# Reading the interface of a minibinder for NirD

The starting design is an 86-residue minibinder that lays its first strand alongside a strand of its target, the NirD subunit of siroheme decarboxylase from Pseudomonas aeruginosa.

Target sequence: MDDLSRRLLARYQKGLPICAEPYRRMAETLGCSEAEVLERLRRLEADGALSRVGPVLRHQRAGASTLAALAVPEERLQRVAERISQYAEVNHNYQREHRYNLWFVLTAGDRAQLDRVLAEIAADTGLQPLDLPMQEAYCIDLAFPLEASR

Starting design: GSKRLELIVYSNKEGDYAFMVNIFYDDGEVEAEVLIYVYEIIESPEDIENMSFSDEVLEKLQEYLSEEQIEQLREKIKEFLRKRLQ

Co-folded model of the target and the binder:
């Protein structure tokens, strides 16, 4: 195991930075390239030294993302939710007490694919989706309360 | 210690905003995803300062965050919105 891999494991074995560009932050911290970080992480995961790299890698694999919503009549809500969950591009759905009561995140390789899926959903359900493209993602650190709260 | 989150911003040209908060286990796996719907149109600094979480959102956030941490999250969202109105 080379020095970079040892330093990665020592610093990040419990988890990677939670932010928009975790591999870039790691590379900056370690004084190396992002490509070197990714190569070592893949190797460490393959060797069993890191067991929990997957969620960050899946996040990095998304080419385009949007949040969509439907205004679904209540009697159709469960059936529509089940149907949209069958689309490969739909990762999860959320039900809310709002005029738009069914929300779901779409991910795909590019925006054109998202547009096609939204059009298919509109045709399939007869409902026009609200479309909120992803703009930014931030890493946020929230302080724990002082020890007295434990 | 601290709690680490990812805040994802979704918006359109009509001024609708939504925020997804990903809350993580210590090992980096997603523990929870909380969708925060905000006002459909935010046109003034007063709209931002009056922003509040619905009871549904608060109940879900409280499973993972303290009241102080929830207020910190609200302030981060307000900071983002203030920057966008400039």
């Amino acid at each position: 195991m080379d020095d970079l891999s040892r330093r990665l494991l020592a610093r990040y074995q419990k988890g990677l930075p939670i932010c928009a560009e975790p591999y870039r932050r790691m590379a900056e911290t370690l004084g190396c390239s992002e490509a070197e970080v990714l190569e070592r992480l893949r190797r460490l995961e393959a060797d069993g030294a890191l067991s929990r790299v997957g969620p960050v890698l899946r996040h990095q694999r998304a080419g385009a993302s949007t949040l969509a919503a439907l205004a679904v009549p209540e009697e159709r809500l469960q059936r529509v939710a089940e149907r949209i969950s069958q689309y490969a591009e739909v990762n999860h759905n959320y039900q809310r007490e709002h005029r738009y009561n069914l929300w779901f995140v779409l991910t795909a390789g590019d925006r054109a694919q998202l547009d096609r899926v939204l059009a298919e959903i509109a045709a399939d359900t007869g409902l026009q989706p609200l479309d909120l493209p992803m703009q930014e993602a931030y890493c946020i650190d929230l302080a724990f309360p002082l020890e007295a709260s434990r | 210690g601290s709690k680490r989150l990812e805040l994802i911003v979704y918006s359109n040209k009509e001024g609708d905003y939504a925020f997804m908060v990903n809350i993580f286990y210590d090992d980096g796996e997603v523990e929870a995803e909380v969708l925060i719907y905000v006002y459909e149109i935010i046109e003034s600094p007063e709209d931002i300062e009056n922003m509040s979480f619905s009871d549904e959102v608060l109940e879900k956030l409280q499973e993972y965050l303290s009241e102080e941490q929830i207020e910190q999250l609200r302030e981060k969202i307000k900071e983002f919105l203030r920057k966008r109105l400039q």

Backbone hydrogen bonds join that strand to the target between Pro133 and Leu142. The binder's third strand rests against target Leu67, Tyr94 and Trp103, while its second helix covers target Tyr138, Ile140 and Leu142.

All structures and binding effects here are computed, not measured. Each variant makes replacements in the baseline, the best binder so far.

## 1. Ile8Asn + Val9His + Tyr10His + Ser66Met

Binder Ile8 touches target Met134, Val9 meets target Gln135 and Tyr138, Tyr10 lies against target Leu67 and Leu132, and Ser66 grazes target Pro145. What does a more polar strand do, alongside a loop methionine?

Result: The prediction is about level, and the baseline stays. In a shifted pose, His9 keeps its backbone bonds but loses its packing, His10 hydrogen-bonds to the target backbone, and Met66 meets target Pro145. Gains may offset losses.

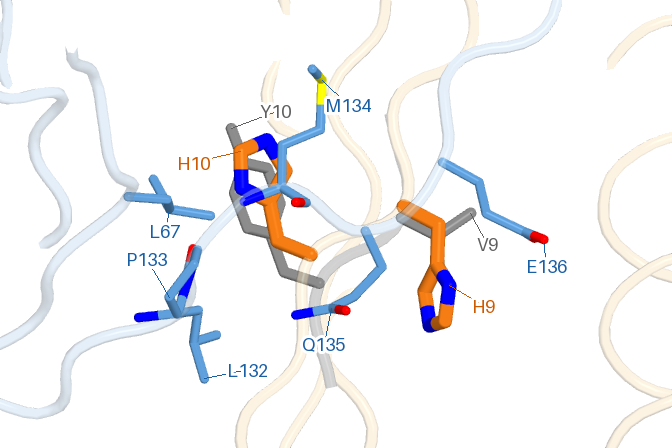
Tyr10His and Val9His near target Leu67, Met134 and Gln135, with old side chains overlaid in gray, new ones in orange and target residues in blue. The close-ups each come from a single predicted structure, whose polar contacts are dashed; only those that persist from model to model count as bonds in the text.

## 2. Lys76Phe + Arg84Tyr

In the binder's second helix, Lys76 touches target Ile140, while Arg84 has no lasting partner. How do aromatic rings compare with these positive charges?

Result: This variant is a better predicted binder and becomes the baseline. The pose shifts, Phe76 contacts target Ile18 and Ile140, and Tyr84 hydrogen-bonds to target Glu136. A ring plausibly suits those greasy isoleucines better than lysine does, though either replacement could be responsible.

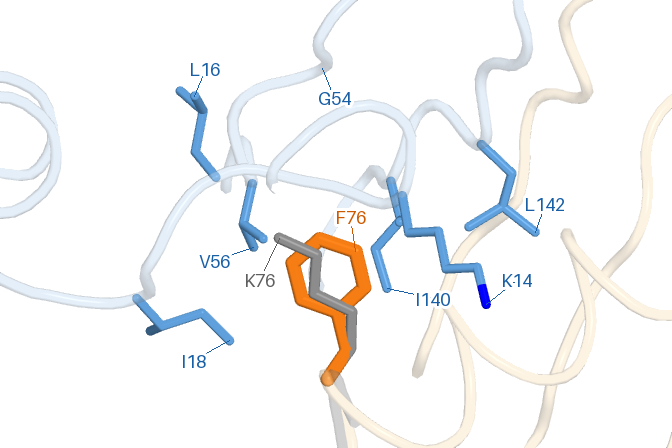
Lys76Phe near target Ile18, Ile140 and Leu142, with the old binder overlaid on the new pose.

## 3. Leu7Arg

Binder Leu7 sits midway along the first strand, backbone-paired with target Tyr138. What happens with arginine there?

Result: It falls far behind in the prediction and is dropped. No reliable pose emerges, perhaps because a long, charged side chain is hard to accommodate where the strands meet.

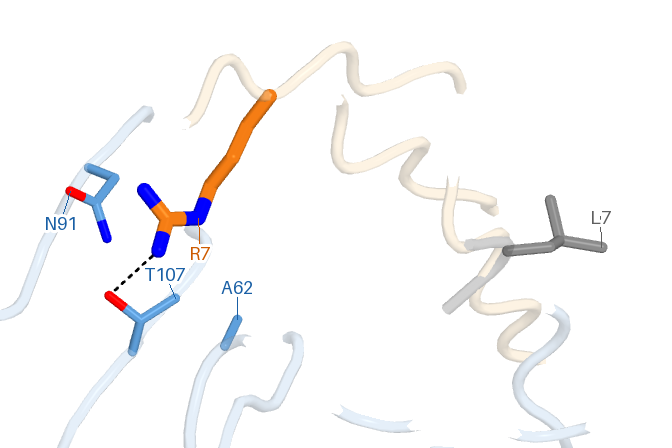
Leu7Arg with target Ala62, Asn91 and Thr107, the old binder overlaid on the new pose.

## 4. Leu65Phe

From a binder loop, Leu65 leans on target Leu142. How does a larger hydrophobic side chain fare?

Result: The modelled interaction gets weaker, so the baseline holds. Phe65 still touches target Leu142, but binder Lys3 loses its backbone bond to that residue. In this setting, the ring may disturb the end of the strand pairing.

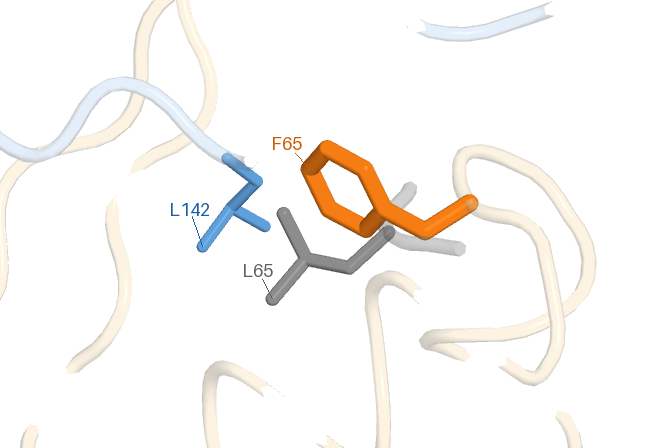
Leu65Phe beside target Leu142.

## 5. Lys3Arg + Tyr17Met + Tyr25Asp + Phe80Val

Binder Lys3 pairs with target Leu142, Tyr17 brushes target Leu132, Tyr25 has no stable contact, and Phe80 skims target Glu136 and Tyr138. What follows from replacing all four?

Result: The variant outperforms the baseline in silico, and all four carry forward. Arg3 keeps the backbone bond, while Val80 and binder Leu7 settle against target Tyr138. The smaller valine may allow a closer fit, but its effect is not isolated.

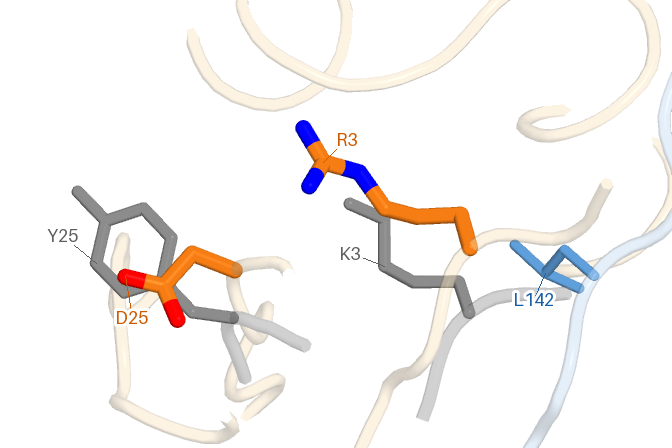
Lys3Arg and Tyr25Asp, shown with target Leu142.

## 6. Ser11Tyr

Binder Ser11 hydrogen-bonds through its backbone to target Pro133 and Gln135. Does a bulky ring change things?

Result: The prediction hardly moves, and serine stays. Tyr11 keeps those bonds and rests against target Gln135, while binder Leu7 and Leu65 lose packing. This position probably contributes mainly through its backbone.

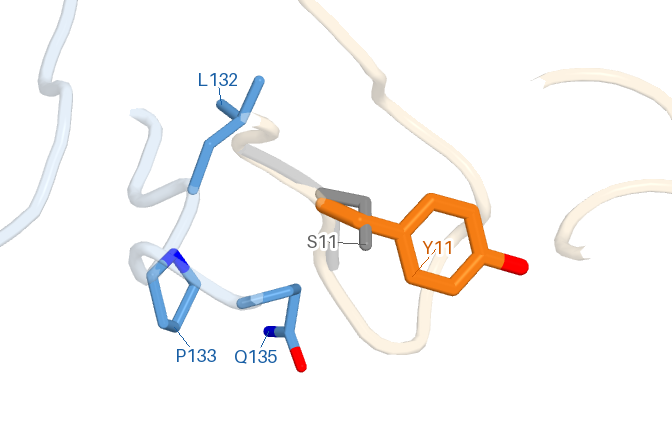
Ser11Tyr beside target Leu132, Pro133 and Gln135.

## 7. Leu7Phe + Tyr10Met + Asn12Phe + Met20Ile

Binder Leu7 contacts target Tyr138, and Tyr10 covers the target patch around Leu67. Binder Asn12 bonds to the backbone of target Asp131, and Met20 touches target Tyr94. How does an entirely nonpolar set compare?

Result: It is a far poorer predicted binder and is set aside. With no dependable pose, contacts cannot explain why. Crowding along the strand and removal of the Asn12 amide are both possibilities.

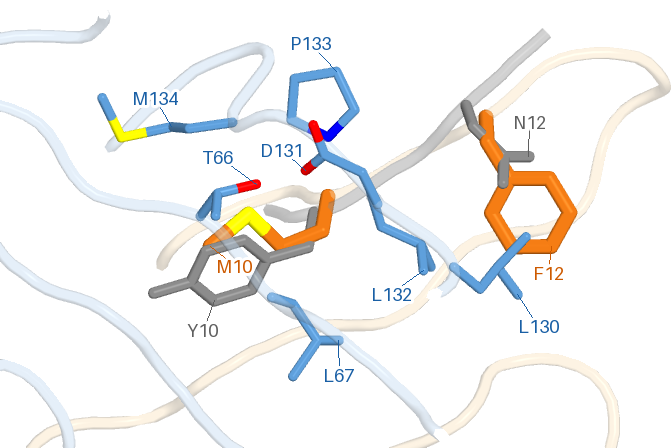
Tyr10Met and Asn12Phe with target Leu67, Asp131, Leu132 and Met134.

## 8. Glu6Val + Tyr10Trp + Glu56Asp + Glu79His

Binder Glu6 grazes target Ala137, Tyr10 occupies the target's Leu67 patch, Glu56 forms a salt bridge with target Arg96, and Glu79 touches target Ala20. What comes of enlarging the ring and exchanging these glutamates?

Result: The modelled interaction is much the same, leaving the baseline in place. Trp10 also reaches target Ser65 and Val105, and Val6 meets target Ile18, but Asp56 and His79 lose their partners. Extra packing may balance the lost salt bridge.

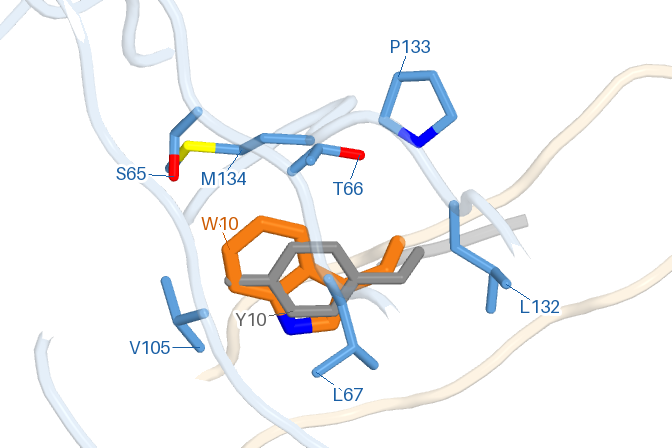
Tyr10Trp among target Ser65, Leu67, Val105 and Met134.

## 9. Ser2Arg + Glu56Gln + Leu73Glu + Glu75Tyr

Binder Ser2 and Leu73 lightly touch target Leu142, Glu56 pairs with target Arg96, and Glu75 lacks a regular partner. What does redistributing charge do?

Result: The variant underperforms in silico and is not kept. Arg2 bonds to the target backbone at Lys14 and Leu16, and Tyr75 meets target Pro22 and Tyr23. However, Gln56 cannot form the salt bridge, and binder Arg3 and Leu5 let go of target Leu142. Peripheral gains seem not to repay those losses.

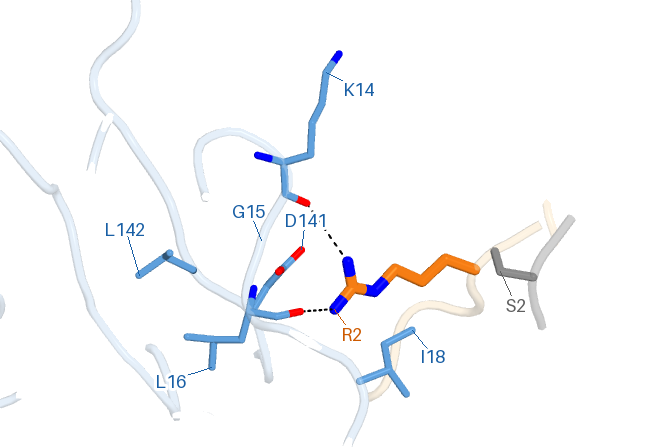
Ser2Arg with target Lys14, Leu16, Ile18 and Leu142.

## 10. Gln72Glu

On the binder's second helix, Gln72 touches target Leu142 and bonds to the backbone of target Ala143. Does turning its amide into an acid matter?

Result: The two are roughly tied in the prediction, so glutamine remains. Glu72 lacks that hydrogen bond but lies against target Ile18, Leu142 and Phe144, apparently an even trade.

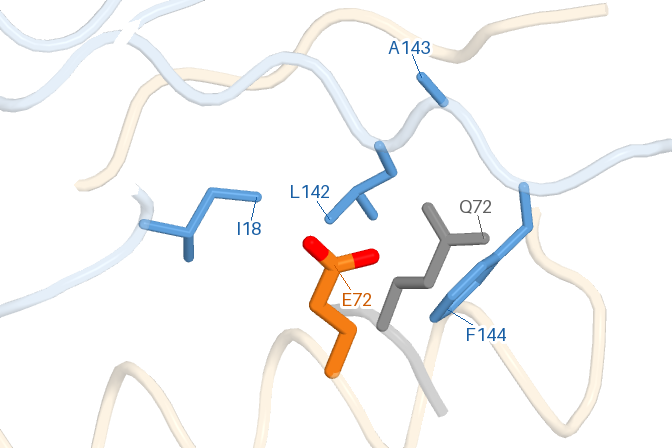
Gln72Glu near target Ile18, Leu142, Ala143 and Phe144.

## 11. Leu65Phe

Binder Leu65 still rests on target Leu142, in a baseline that now includes the replacements of variant 5. How does phenylalanine fare here?

Result: It comes out ahead in the prediction and joins the baseline. Phe65 contacts target Leu142, binder Arg3 keeps its backbone bond, and binder Leu5 gains packing against target Ile140. The contrast with variant 4 suggests that the ring helps when the rest of the binder accommodates it without loosening the strand.

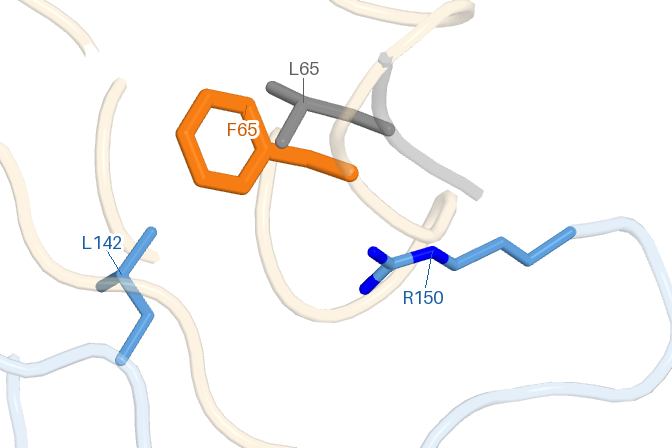
Leu65Phe with target Leu142 and Arg150.

## 12. Asn12Tyr + Tyr37Gln + Tyr64Asn + Phe65Asp

Binder Asn12 bonds to target Asp131, Tyr37 lies against target Arg96 and Trp103, Tyr64 has no persistent contact, and Phe65 covers target Leu142. What if three rings become polar groups while position 12 gains a ring?

Result: The modelled interaction gets much weaker, and the baseline stands. Tyr12 touches target Leu130 but loses the bond to Asp131, Gln37 bonds to target Trp103, and Asp65 scarcely reaches target Leu142. A carboxylate facing leucine is one likely cost among several.

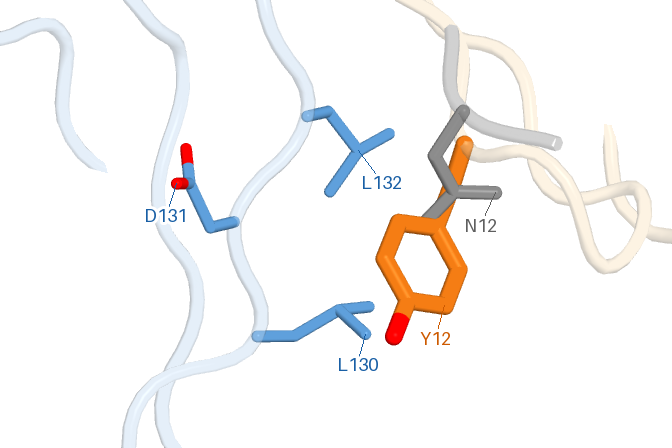
Asn12Tyr near target Leu130, Asp131 and Leu132, with the old binder overlaid on the new pose.

## 13. Glu56Tyr + Val80Trp

Binder Glu56 pairs its charge with target Arg96, and Val80 sits against target Tyr138. What do large aromatics do at these helical positions?

Result: They give a poorer predicted binder, and neither is retained. Tyr56 trades the salt bridge for packing, while Trp80 hydrogen-bonds to target Glu136 and Tyr138. The pose shifts and binder Leu7 loses its packing with target Tyr138, suggesting that bulk at position 80 gets in the way.

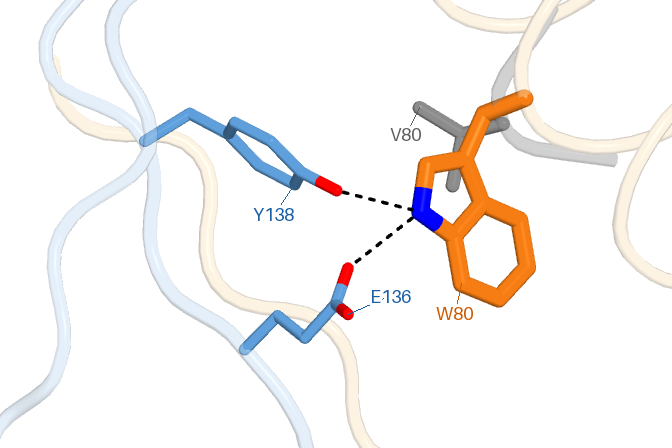
Val80Trp beside target Glu136 and Tyr138, with the old binder overlaid on the new pose.

## 14. Arg4Asn + Tyr10Trp + Asp16Ile + Glu33Gln

Binder Arg4 touches target Asp141, and Asp16 meets target Leu130 and Leu132. Binder Tyr10 now hydrogen-bonds to target Ser65, as Glu33 does to target Tyr94. How does tryptophan fare with three charges removed?

Result: This combination comes out behind in the prediction and is discarded. Ile16 and Gln33 keep their partners, and Trp10 keeps the packing without the hydrogen bond. Asn4 makes only glancing contact, and binder Arg3 and Asn12 lose bonds to the target backbone, so the strand's ends may be loosening.

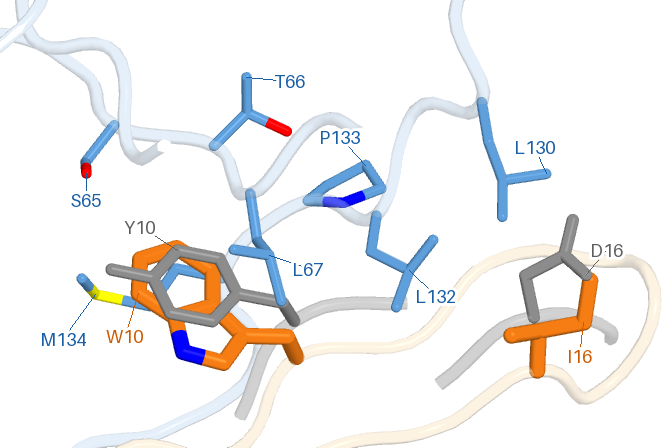
Tyr10Trp and Asp16Ile with target Ser65, Leu67, Leu130 and Leu132.

## 15. Tyr84Asn

Late in the binder's second helix, Tyr84 touches target Gln135 and bonds to target Glu136. What does shortening it do?

Result: Predicted binding is essentially unchanged, and tyrosine stays. Asn84 only grazes target Glu136, so the ring's contacts seem dispensable here. This points indirectly to Phe76 as the more useful replacement in variant 2.

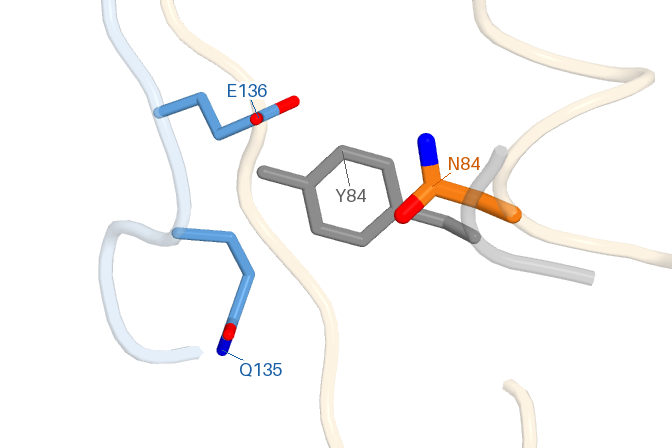
Tyr84Asn beside target Gln135 and Glu136.

## 16. Asp16Val + Glu68Thr

On the binder's second strand, Asp16 contacts target Leu130 and Leu132, while helical Glu68 has no settled partner. How do neutral, branched side chains compare?

Result: The pair underperforms in silico, so the baseline is unchanged. Val16 retains only target Leu132, and binder Asn12 and Gln69 lose bonds to the target backbone. As in variant 14, nearby leucines do not guarantee a gain from a nonpolar residue, though neither variant isolates position 16.

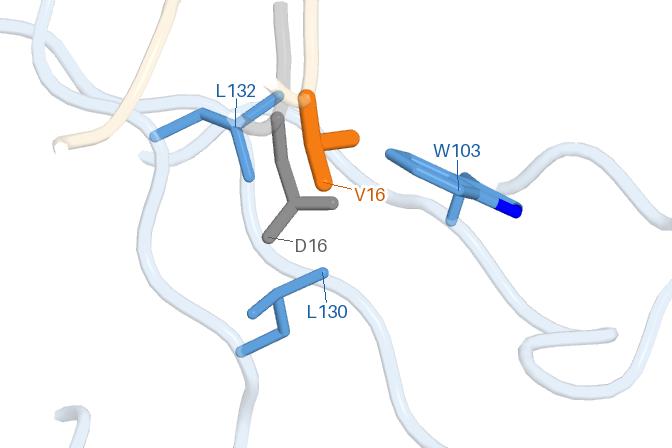
Asp16Val with target Trp103, Leu130 and Leu132.

## 17. Gly1Trp + Glu40Asp

Binder Gly1 brushes target Phe144, and loop residue Glu40 forms a salt bridge with target Arg96. What follows from a terminal ring and a shorter acid?

Result: The modelled interaction gets weaker, and both are dropped. Trp1 finds no lasting partner, while Asp40 keeps the bridge. Binder Tyr37 and Tyr39 lose contact with target Arg96 and His98, respectively, perhaps because the loop adjusts to the shorter acid.

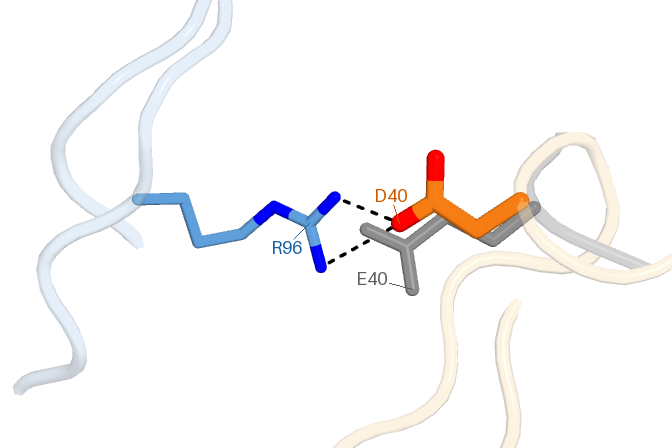
Glu40Asp beside target Arg96.

## 18. Ile8Glu + Tyr10Arg + Met17Trp + Arg82Gln

Binder Ile8 and Tyr10 both touch target Met134, with Tyr10 extending to target Val105. Binder Met17 skims target Leu132, and Arg82 has no steady partner. How does this set, with opposite charges in the first strand, fare?

Result: It is a much poorer predicted binder and is rejected. Glu8 and Arg10 still touch target Met134, but Arg10 misses target Val105, and binder Arg3, Leu7 and Val9 lose contacts. Placing charges against this nonpolar surface probably costs them favorable interactions with water.

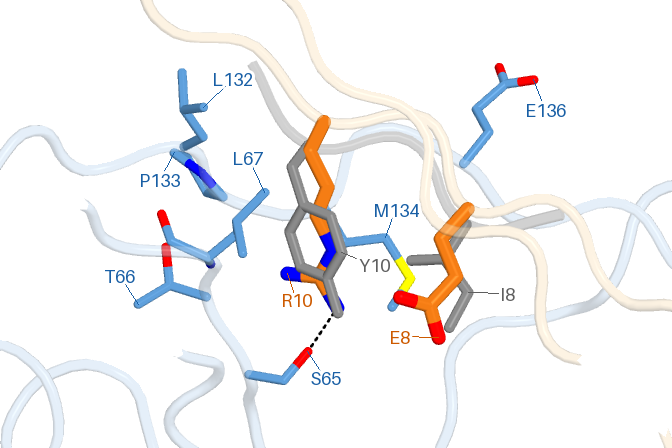
Tyr10Arg and Ile8Glu near target Ser65, Leu67, Leu132 and Met134.

## What the predictions favor

The best design is variant 11, a far better predicted binder than the start, with a confidently modelled interface. It carries Lys3Arg + Tyr17Met + Tyr25Asp + Leu65Phe + Lys76Phe + Phe80Val + Arg84Tyr.

Final design: GSRRLELIVYSNKEGDMAFMVNIFDDDGEVEAEVLIYVYEIIESPEDIENMSFSDEVLEKLQEYFSEEQIEQLREFIKEVLRKYLQ

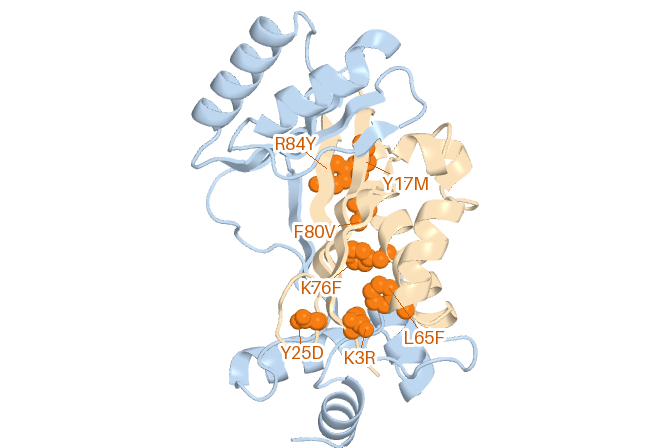
The final complex, with the target in pale blue, the binder in pale orange and side chains that differ from the start as orange spheres.

The predictions favor unbroken backbone pairing from binder positions 3 to 11 along target Leu142 to Pro133. On that binder strand, they favor aliphatic side chains at 5, 7 and 8, an aromatic ring at 10 facing target Leu67, Leu132 and Met134, and asparagine at 12 to bond with the target backbone.

Around the strand, the favored binder has phenylalanine at 76 over target Ile140, compact valine at 80 against target Tyr138, and acids at 40 and 56 beside target Arg96. Binder position 65 suits a hydrophobic residue against target Leu142, with the best size depending on the surrounding sequence. Binder positions 11, 72 and 84 each tolerate the replacement tried alone.

The clearest thing to avoid is arginine at binder position 7. Combined replacements also caution against charges at 8, 10 and 65, a bulky ring at 80, and new peripheral contacts that come at the expense of the paired strand.